# Fitting a minibinder to a glycosyl transferase surface from Winkia

How does a small protein hold on to a surface where oily and charged groups lie side by side? Burying nonpolar side chains releases water, but burying a charge without a partner is costly. This is the problem posed by a helical site on a glycosyl transferase family 28 C-terminal domain-containing protein from Winkia.

Target sequence: MNLQNYSVVVMVGTHHCPFDRLIDWADKLAATGIEVLVQYGNSKAPSIADGIVSLTQQEMLSLRQSAKILICHGGPSIMVEWLRAGFRPVVVPRDPALGEHLDEHQMLFTDFMAHRGWVDVAASADDLIALVRNGLEGVSCPQDLADLDSVAAAHNVGRLVADALRARRDR

Starting binder, 72 residues: MKLTKEQKDFLMENFFPILVANGELPEEIIKEVLDEMDMSEDEKEEVYEELSEKLEENEDNPFEAVMELILQ

Structure prediction before any mutation:
Amino acid sequence: MNLQNYSVVVMVGTHHCPFDRLIDWADKLAATGIEVLVQYGNSKAPSIADGIVSLTQQEMLSLRQSAKILICHGGPSIMVEWLRAGFRPVVVPRDPALGEHLDEHQMLFTDFMAHRGWVDVAASADDLIALVRNGLEGVSCPQDLADLDSVAAAHNVGRLVADALRARRDR
Amino acid sequence: MKLTKEQKDFLMENFFPILVANGELPEEIIKEVLDEMDMSEDEKEEVYEELSEKLEENEDNPFEAVMELILQ
């Protein structure tokens, strides 16, 4: 498997609850002809997209060389890692009402990140496809500006924290 | 410890941006954030110790430590 052949990467995470809904959405996306790789963990394997159970850190870095779009579950580590790498993640949080997680923590974190403008949330397979299409076209998509803003925001928050600590001490 | 909705929101708004930017929650920052909360000193110490325990349990994912504190 050449990990640099994929323009879209989908990560459902390693949680023991299946996230088969996102696998189905990824297959719908792949059916449109897009080169999609799905990390499927404890979920069912994709039928149309290419699948891999898990990714090492080196495999993740290799994927980033060709990937244009990350689609991920509501896991904080994967969102933040790719955000810092210059991507604007498209997020589908696991929903406990659907048996995809034991609690609401992915929905809570995803809401926080979306409110800050750092990620996009897909509420349906159609939303997901539209977000991916706009991101892959790149010409009229505000995502290019949002990606720059998201990277700048993530890098600048550390300085804001240091400034806040200095301001508190100086008072 | 059981937190009010307002206390949970305060912790999210103060800890998540730091974690996004910094990747970790330094002890000094945790104490500064807790000092601003409207709760007794005993309650602040209880939250601090609970968060510290969860951070030790979740060394590779400090977001999980904060989420566990908030979702209890």
């Amino acid at each position: 498997m050449n990990l640099q052949n994929y323009s879209v990467v989908v990560m459902v995470g390693t949680h023991h609850c299946p996230f088969d809904r996102l696998i189905d959405w990824a297959d719908k996306l792949a059916a449109t002809g897009i080169e999609v790789l799905v990390q499927y963990g404890n979920s069912k394997a994709p039928s149309i997209a290419d699948g891999i159970v898990s990714l090492t850190q080196q495999e993740m870095l290799s994927l980033r060389q060709s990937a244009k779009i990350l689609i991920c579950h509501g896991g904080p580590s994967i969102m933040v890692e790719w955000l810092r790498a210059g991507f604007r993640p498209v997020v589908v949080p696991r929903d406990p009402a659907l048996g995809e997680h034991l609690d609401e923590h992915q929905m809570l974190f995803t809401d926080f990140m979306a409110h800050r403008g750092w990620v996009d949330v897909a509420a349906s397979a159609d939303d997901l496809i539209a977000l991916v299409r706009n991101g892959l076209e790149g010409v009229s998509c505000p995502q290019d500006l949002a990606d720059l803003d998201s990277v700048a925001a993530a890098h600048n928050v550390g300085r804001l924290v240091a400034d806040a600590l200095r301001a508190r001490r100086d008072r | 410890m059981k937190l009010t909705k307002e206390q949970k929101d305060f912790l999210m708004e103060n800890f998540f941006p730091i974690l996004v930017a910094n990747g970790e929650l330094p002890e000094e920052i945790i104490k500064e954030v807790l000092d601003e909360m409207d709760m007794s000193e005993d309650e602040k110490e209880e939250v601090y110790e609970e968060l510290s325990e969860k951070l030790e349990e979740n060394e590779d994912n400090p977001f999980e430590a904060v989420m566990e504190l908030i979702l209890q």

Every structure here, and every verdict on whether binding rises, falls or holds, is computed rather than measured. Each variant is built from and compared with the reference, the best design so far.

## 1. M67R

Problem: Which direction does predicted binding move with M67R?

Solution: Downward. Met67, in the binder's fourth helix, rests against the target's His105 and Leu108, whereas the arginine variant cannot be placed reliably. Bringing a charge into this snug spot probably costs too much lost hydration.

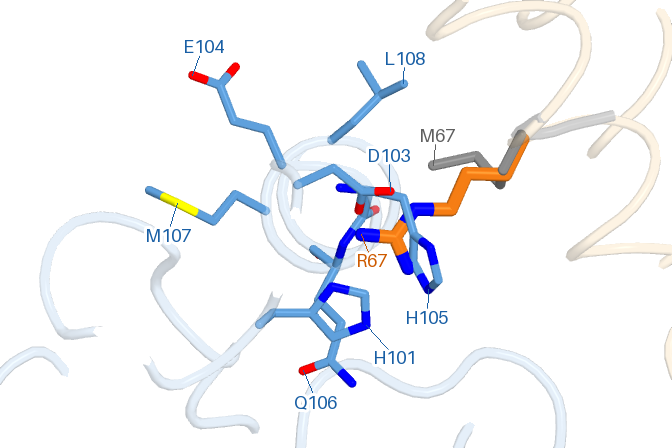
M67R overlaid on the earlier design's pose near target His105 and Leu108, with the old side chain gray, the new one orange and target residues blue. Only one of the repeated predictions is pictured each time, with dashes for its possible hydrogen bonds; a bond that most other predictions lack is treated as absent in the text.

## 2. V20I/L71S

Problem: How would V20I/L71S change the binder's modelled engagement with the target?

Solution: It strengthens engagement. In the first helix, Ile20 keeps valine's contact with target Trp118 and its backbone hydrogen bond to Arg84. Ser71 trades leucine's contacts with target His105 and Leu108 for a hydrogen bond to His105. The binder shifts, bringing its Glu13 against Phe112 and its Ile70 against Leu108. Either edit could be responsible, and both enter the reference.

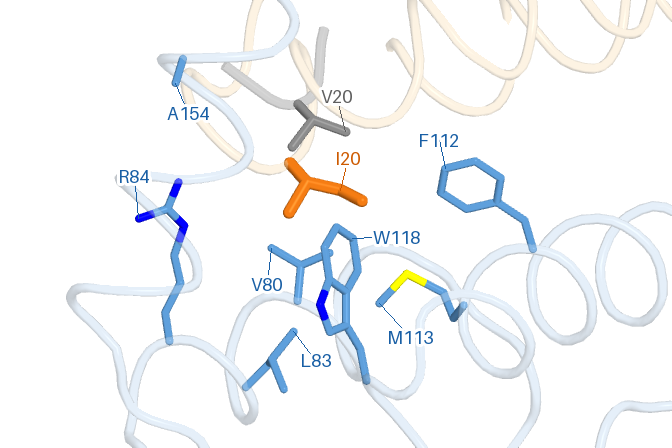
V20I beside target Val80, Arg84, Met113 and Trp118.

## 3. I29V/E32Q

Problem: Is I29V/E32Q a good or bad idea for predicted binding?

Solution: Neither, really; it holds about steady. In the binder's second helix, Ile29 only grazes target Val157 and Val161, while Val29, in a shifted pose, settles against Val161 and Leu165. Position 32 has no lasting contact either way. This flank seems to matter little, and the reference stays.

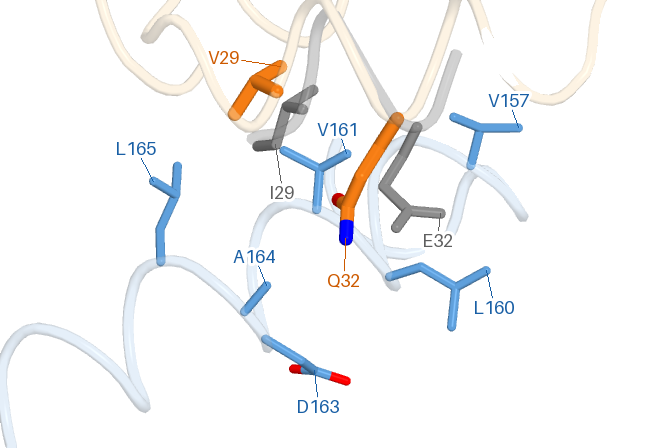
I29V/E32Q near target Val157, Val161 and Leu165.

## 4. E13W/E68G

Problem: Does E13W/E68G reduce predicted binding?

Solution: Yes, sharply, and no dependable pose emerges. Binder Glu13 lies against target Phe112 and forms a salt bridge with Arg116, which tryptophan cannot do. Glu68 only brushes target His105, but glycine there may loosen the fourth helix. Either could explain the loss.

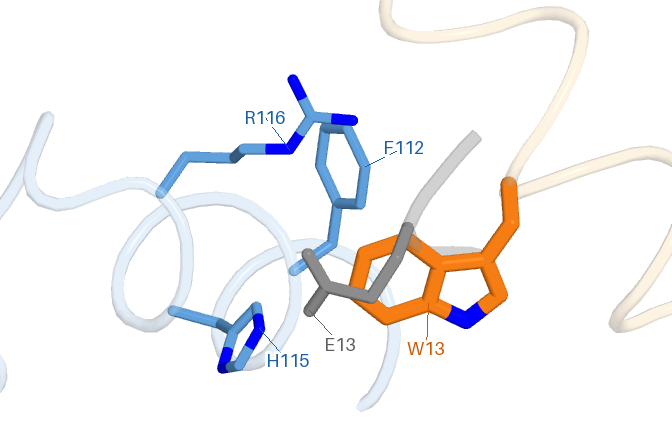
E13W near target Phe112 and Arg116.

## 5. M67Y/I70S

Problem: Which way does M67Y/I70S move computed binding?

Solution: Far downward, leaving the binder's placement uncertain. In the reference, its Met67 meets target His105 and Leu108, and its Ile70 also covers Leu108. Tyrosine may be too broad for this space and serine too small and polar, though their effects cannot be separated.

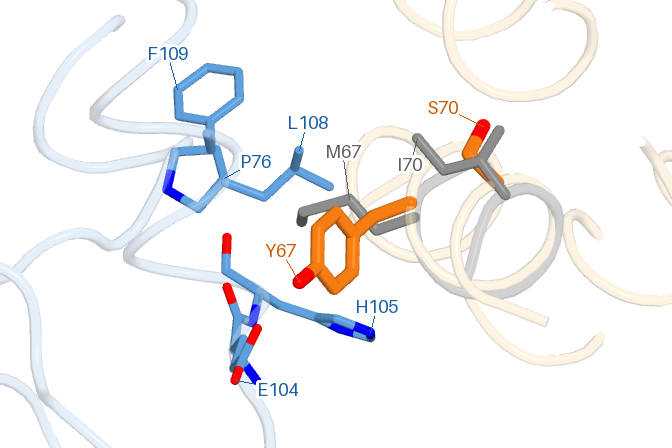
M67Y/I70S overlaid on the earlier design's pose near target His105, Leu108 and Phe109.

## 6. F16L/E28V

Problem: How would F16L/E28V affect predicted engagement?

Solution: It weakens engagement greatly, and the model finds no convincing arrangement. Binder Phe16 nestles against target Phe109 and Phe112, while Glu28 has no steady partner. Losing a ring from this aromatic cluster is the likelier cause, although F16L is not tested alone.

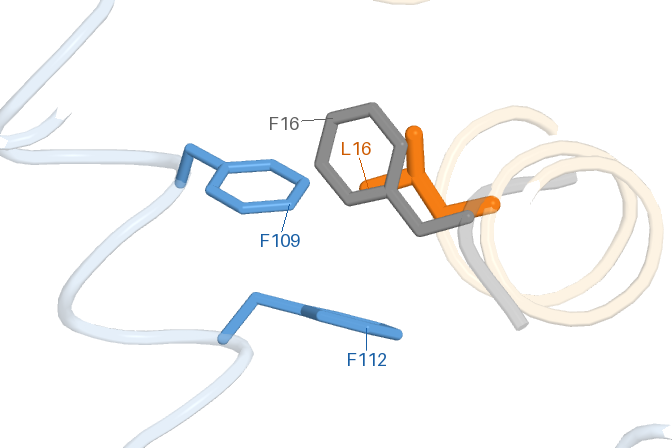
F16L beside target Phe109 and Phe112.

## 7. N22M

Problem: N22M: good idea or bad idea for modelled binding?

Solution: Neither; it stays about level. Binder Asn22, in the first helix, touches target Val157, and methionine reaches Val161 instead. Swapping one peripheral contact for another apparently gains little, so the edit is dropped.

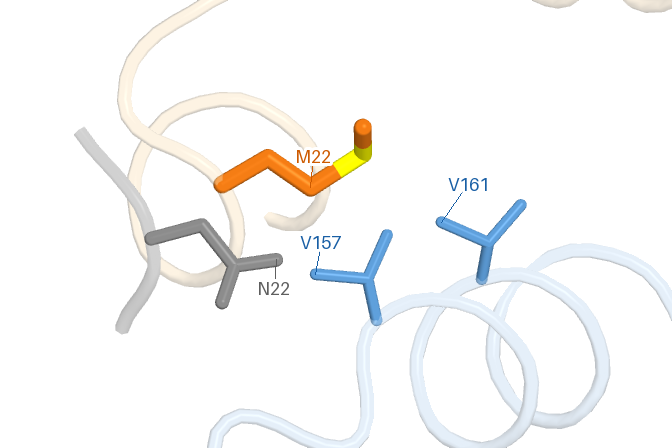
N22M near target Val157 and Val161.

## 8. M67L

Problem: Does M67L lower predicted binding?

Solution: No, it raises it greatly. Where methionine meets target His105 and Leu108, Leu67 meets His105 and Phe109, and the binder shifts so that its Phe63 also reaches Val80. Leucine is nonpolar like methionine but more compact and less flexible, which plausibly lets the helix seat more closely. M67L joins the reference.

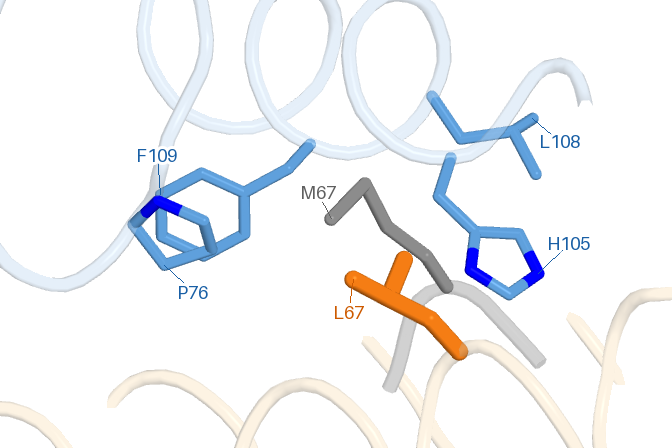
M67L among target Pro76, His105, Leu108 and Phe109.

## 9. E59P

Problem: In which direction does E59P take computed binding?

Solution: Nowhere; it stays roughly flat. Position 59 lies in a binder loop, and neither residue keeps contact with the target. The loop appears to tolerate proline's rigid backbone, but the reference is unchanged.

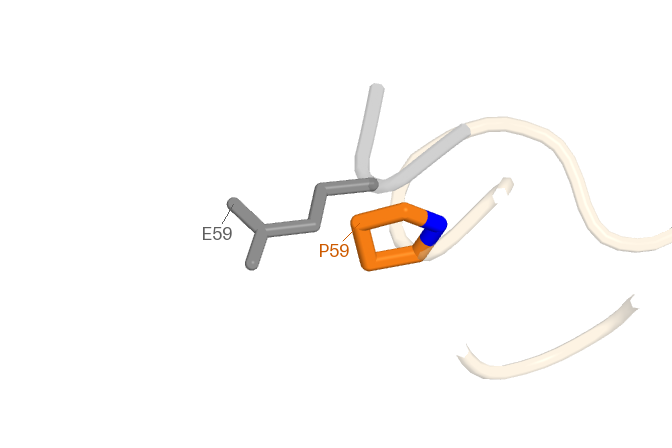
E59P, with no target residue close enough to draw.

## 10. I20Y

Problem: What would I20Y do to modelled engagement?

Solution: It weakens engagement greatly. Binder Ile20 now sits among target Val80, Met113 and Trp118. Tyrosine retains Val80, Trp118 and the backbone hydrogen bond to Arg84, but leans against Arg84 and loses Met113. The long, flat ring probably fits this hollow less well than a compact branched chain.

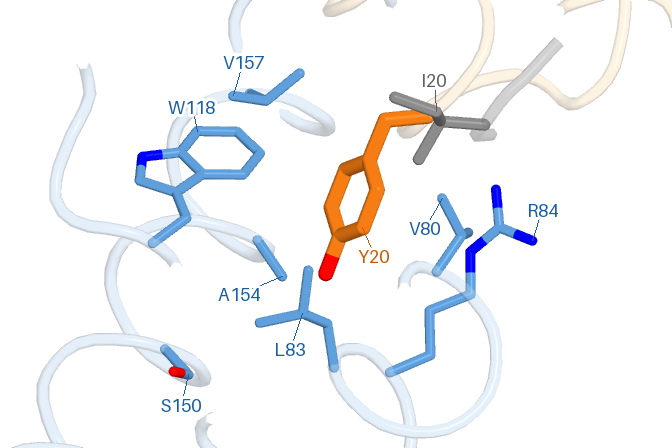
I20Y near target Val80, Arg84 and Trp118.

## 11. N61D/I70V

Problem: Is N61D/I70V a good or bad idea for predicted affinity?

Solution: A good idea; it rises. Binder Asn61, in a loop, grazes target Ser77, while Asp61 has no lasting partner. Ile70 has by now lost steady contact, and Val70 just brushes target Leu108. These faint contacts do not explain the gain. Both edits are carried forward.

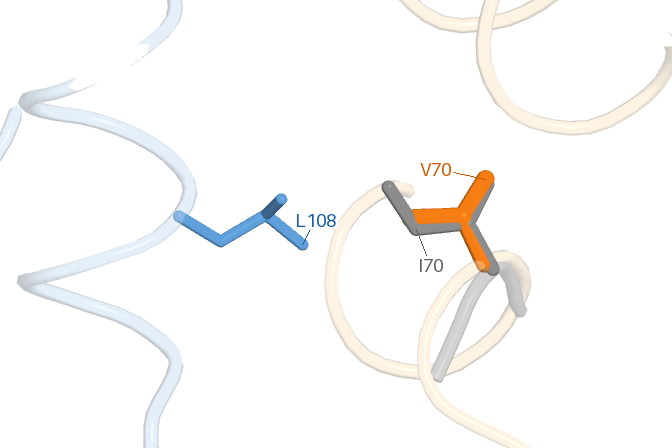
I70V near target Leu108, with the old binder overlaid on the new pose.

## 12. A21L/L67I

Problem: Does A21L/L67I reduce computed binding?

Solution: Yes, it does. Binder Ala21 only skims target Arg84, whereas Leu21 forms a backbone hydrogen bond to it and touches Leu148 and Ala152. The pose shifts, and binder Pro17 also meets Leu148. Ile67 keeps all of leucine's current partners: target His105, Leu108 and Phe109. The added contacts do not account for the decline; isoleucine's different branching or the bulk at 21 may disturb the fit.

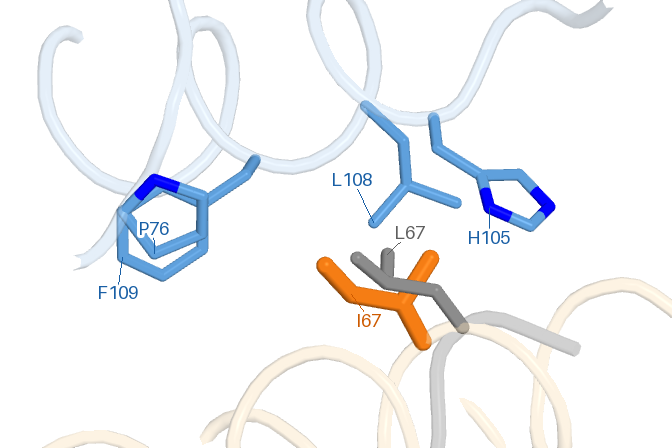
L67I among target His105, Leu108 and Phe109.

## 13. A21D/V70F

Problem: Which direction does predicted binding move with A21D/V70F?

Solution: Downward. Like alanine, binder Asp21 only skims target Arg84, forming no salt bridge, and it also grazes Gly158. Phe70 touches Leu108 as lightly as valine does. Binder Leu67 gains a backbone hydrogen bond to His105, and Glu68 moves against that histidine, but Met12 loses Leu108 and Leu67 loses Phe109. Those lost nonpolar contacts may outweigh the gains.

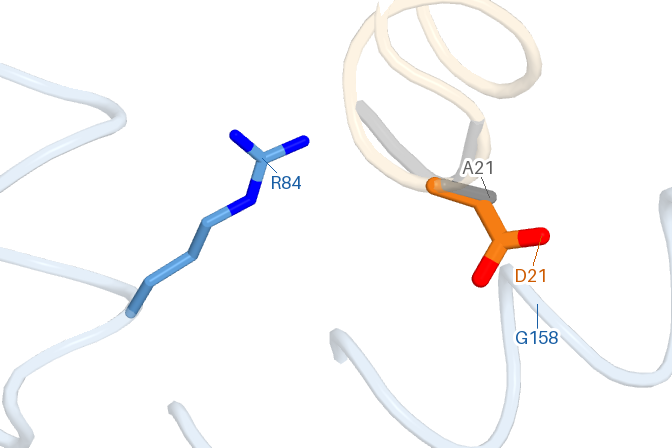
A21D near target Arg84 and Gly158, with the old binder overlaid on the new pose.

## 14. L67H

Problem: How would L67H change modelled engagement?

Solution: It weakens engagement severely, and the binder has no reliable placement. Its Leu67 fills the space among target His105, Leu108 and Phe109. A polar ring probably suits that mostly oily niche poorly, in keeping with the arginine and tyrosine variants.

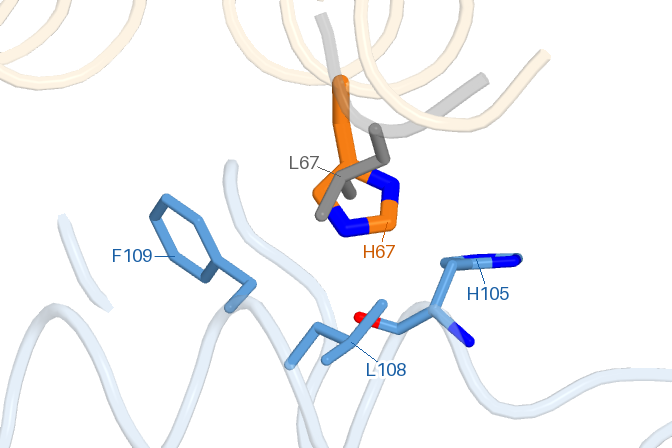
L67H beside target His105, Leu108 and Phe109.

## 15. I20T/I29V

Problem: I20T/I29V: good idea or bad idea for predicted binding?

Solution: Bad idea; it drops steeply. In a shifted pose, binder Thr20 keeps target Val80, touches Leu148 and forms a backbone hydrogen bond to Arg84, but gives up Met113 and Trp118. Val29 reaches Val161, where Ile29 has no steady contact. Since I29V was tolerated in an earlier pair, the smaller, more polar threonine is the stronger suspect.

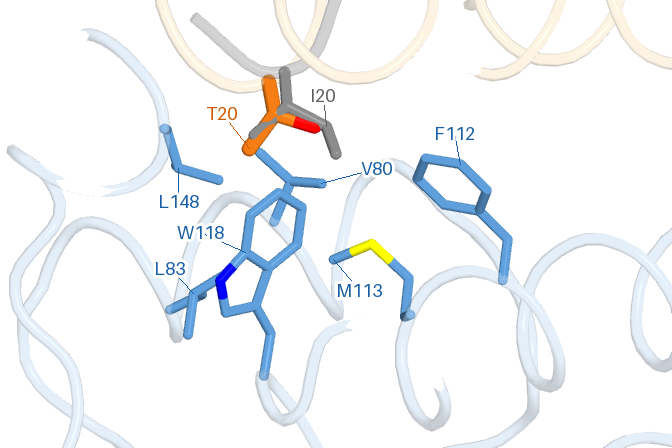
I20T near target Val80, Met113, Trp118 and Leu148.

## 16. P17F/F63M

Problem: Does P17F/F63M reduce modelled binding?

Solution: Yes, greatly. Binder Pro17 rests on target Phe112, but Phe17 goes to Trp118, Leu148, Ala153 and Val157. Met63 keeps phenylalanine's contacts with Pro76 and Phe109 while losing Val80. As the binder shifts, its Asn14 hydrogen-bonds to Asn156 and its Phe16 gains Val80 and Leu83, yet Met12 leaves Leu108 and Ile20 leaves Met113 and Trp118. The new contacts seem a poor exchange for the original seating.

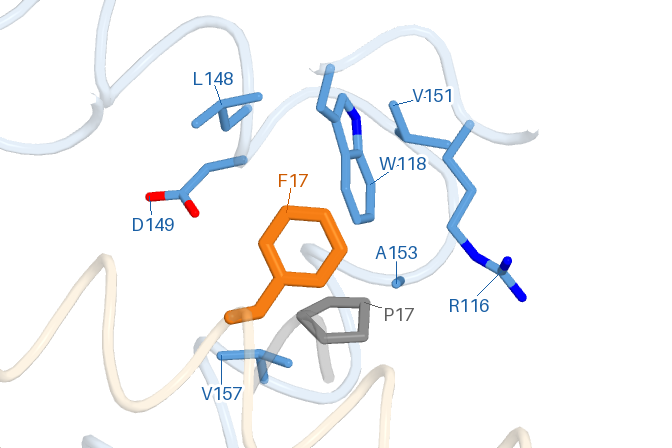
P17F near target Trp118, Leu148, Ala153 and Val157.

## 17. E13V/F16M

Problem: Which way does computed binding move with E13V/F16M?

Solution: Far downward. Binder Val13 touches target Ala164 in place of glutamate's salt bridge to Arg116. Met16 still meets Phe109 and Phe112, but without an aromatic face. The pose shifts, and binder Leu67 loses Leu108. The missing charge pair, the missing ring or both may be responsible.

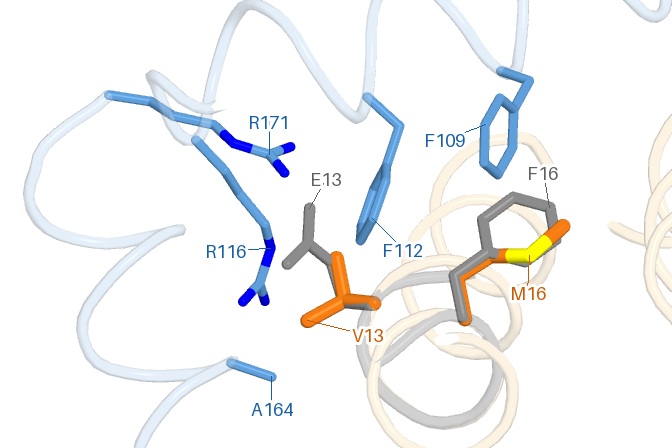
E13V/F16M near target Phe109, Phe112, Arg116 and Ala164, with the old binder overlaid on the new pose.

## What the target wants

The best design is variant 11, which carries V20I/N61D/M67L/I70V/L71S. It is predicted to bind far better than the start, with a confidently modelled interface.

Final binder: MKLTKEQKDFLMENFFPILIANGELPEEIIKEVLDEMDMSEDEKEEVYEELSEKLEENEDDPFEAVLELVSQ

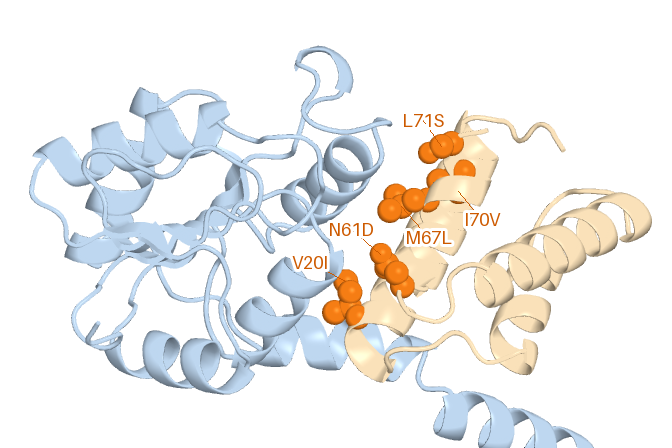
The final complex, with the target pale blue, the binder pale orange and side chains that differ from the start as orange spheres.

The predictions favor a closely fitted, nonpolar face built from the binder's first and fourth helices. The clearest preference is for leucine at binder position 67, against target His105, Leu108 and Phe109. Position 20 favors a compact branched chain, with isoleucine fitting among target Val80, Met113 and Trp118.

Around these, the predictions support keeping binder Phe16 against target Phe109 and Phe112, Phe63 against Pro76, Val80 and Phe109, Pro17 against Phe112, and Glu13 paired with Arg116, although each was replaced only alongside another edit. Two further binder residues go untested: Met12 covers target Leu108, and Glu64 hydrogen-bonds to His105 despite lying near the like charge of Asp103.

The predictions disfavor charged side chains or polar rings at 67, tyrosine and probably threonine at 20, and possibly anything larger than alanine at 21. The edits at 22, 29, 32 and 59 offer no evident gain. Above all, they favor preserving the central fit over collecting extra contacts at its edge.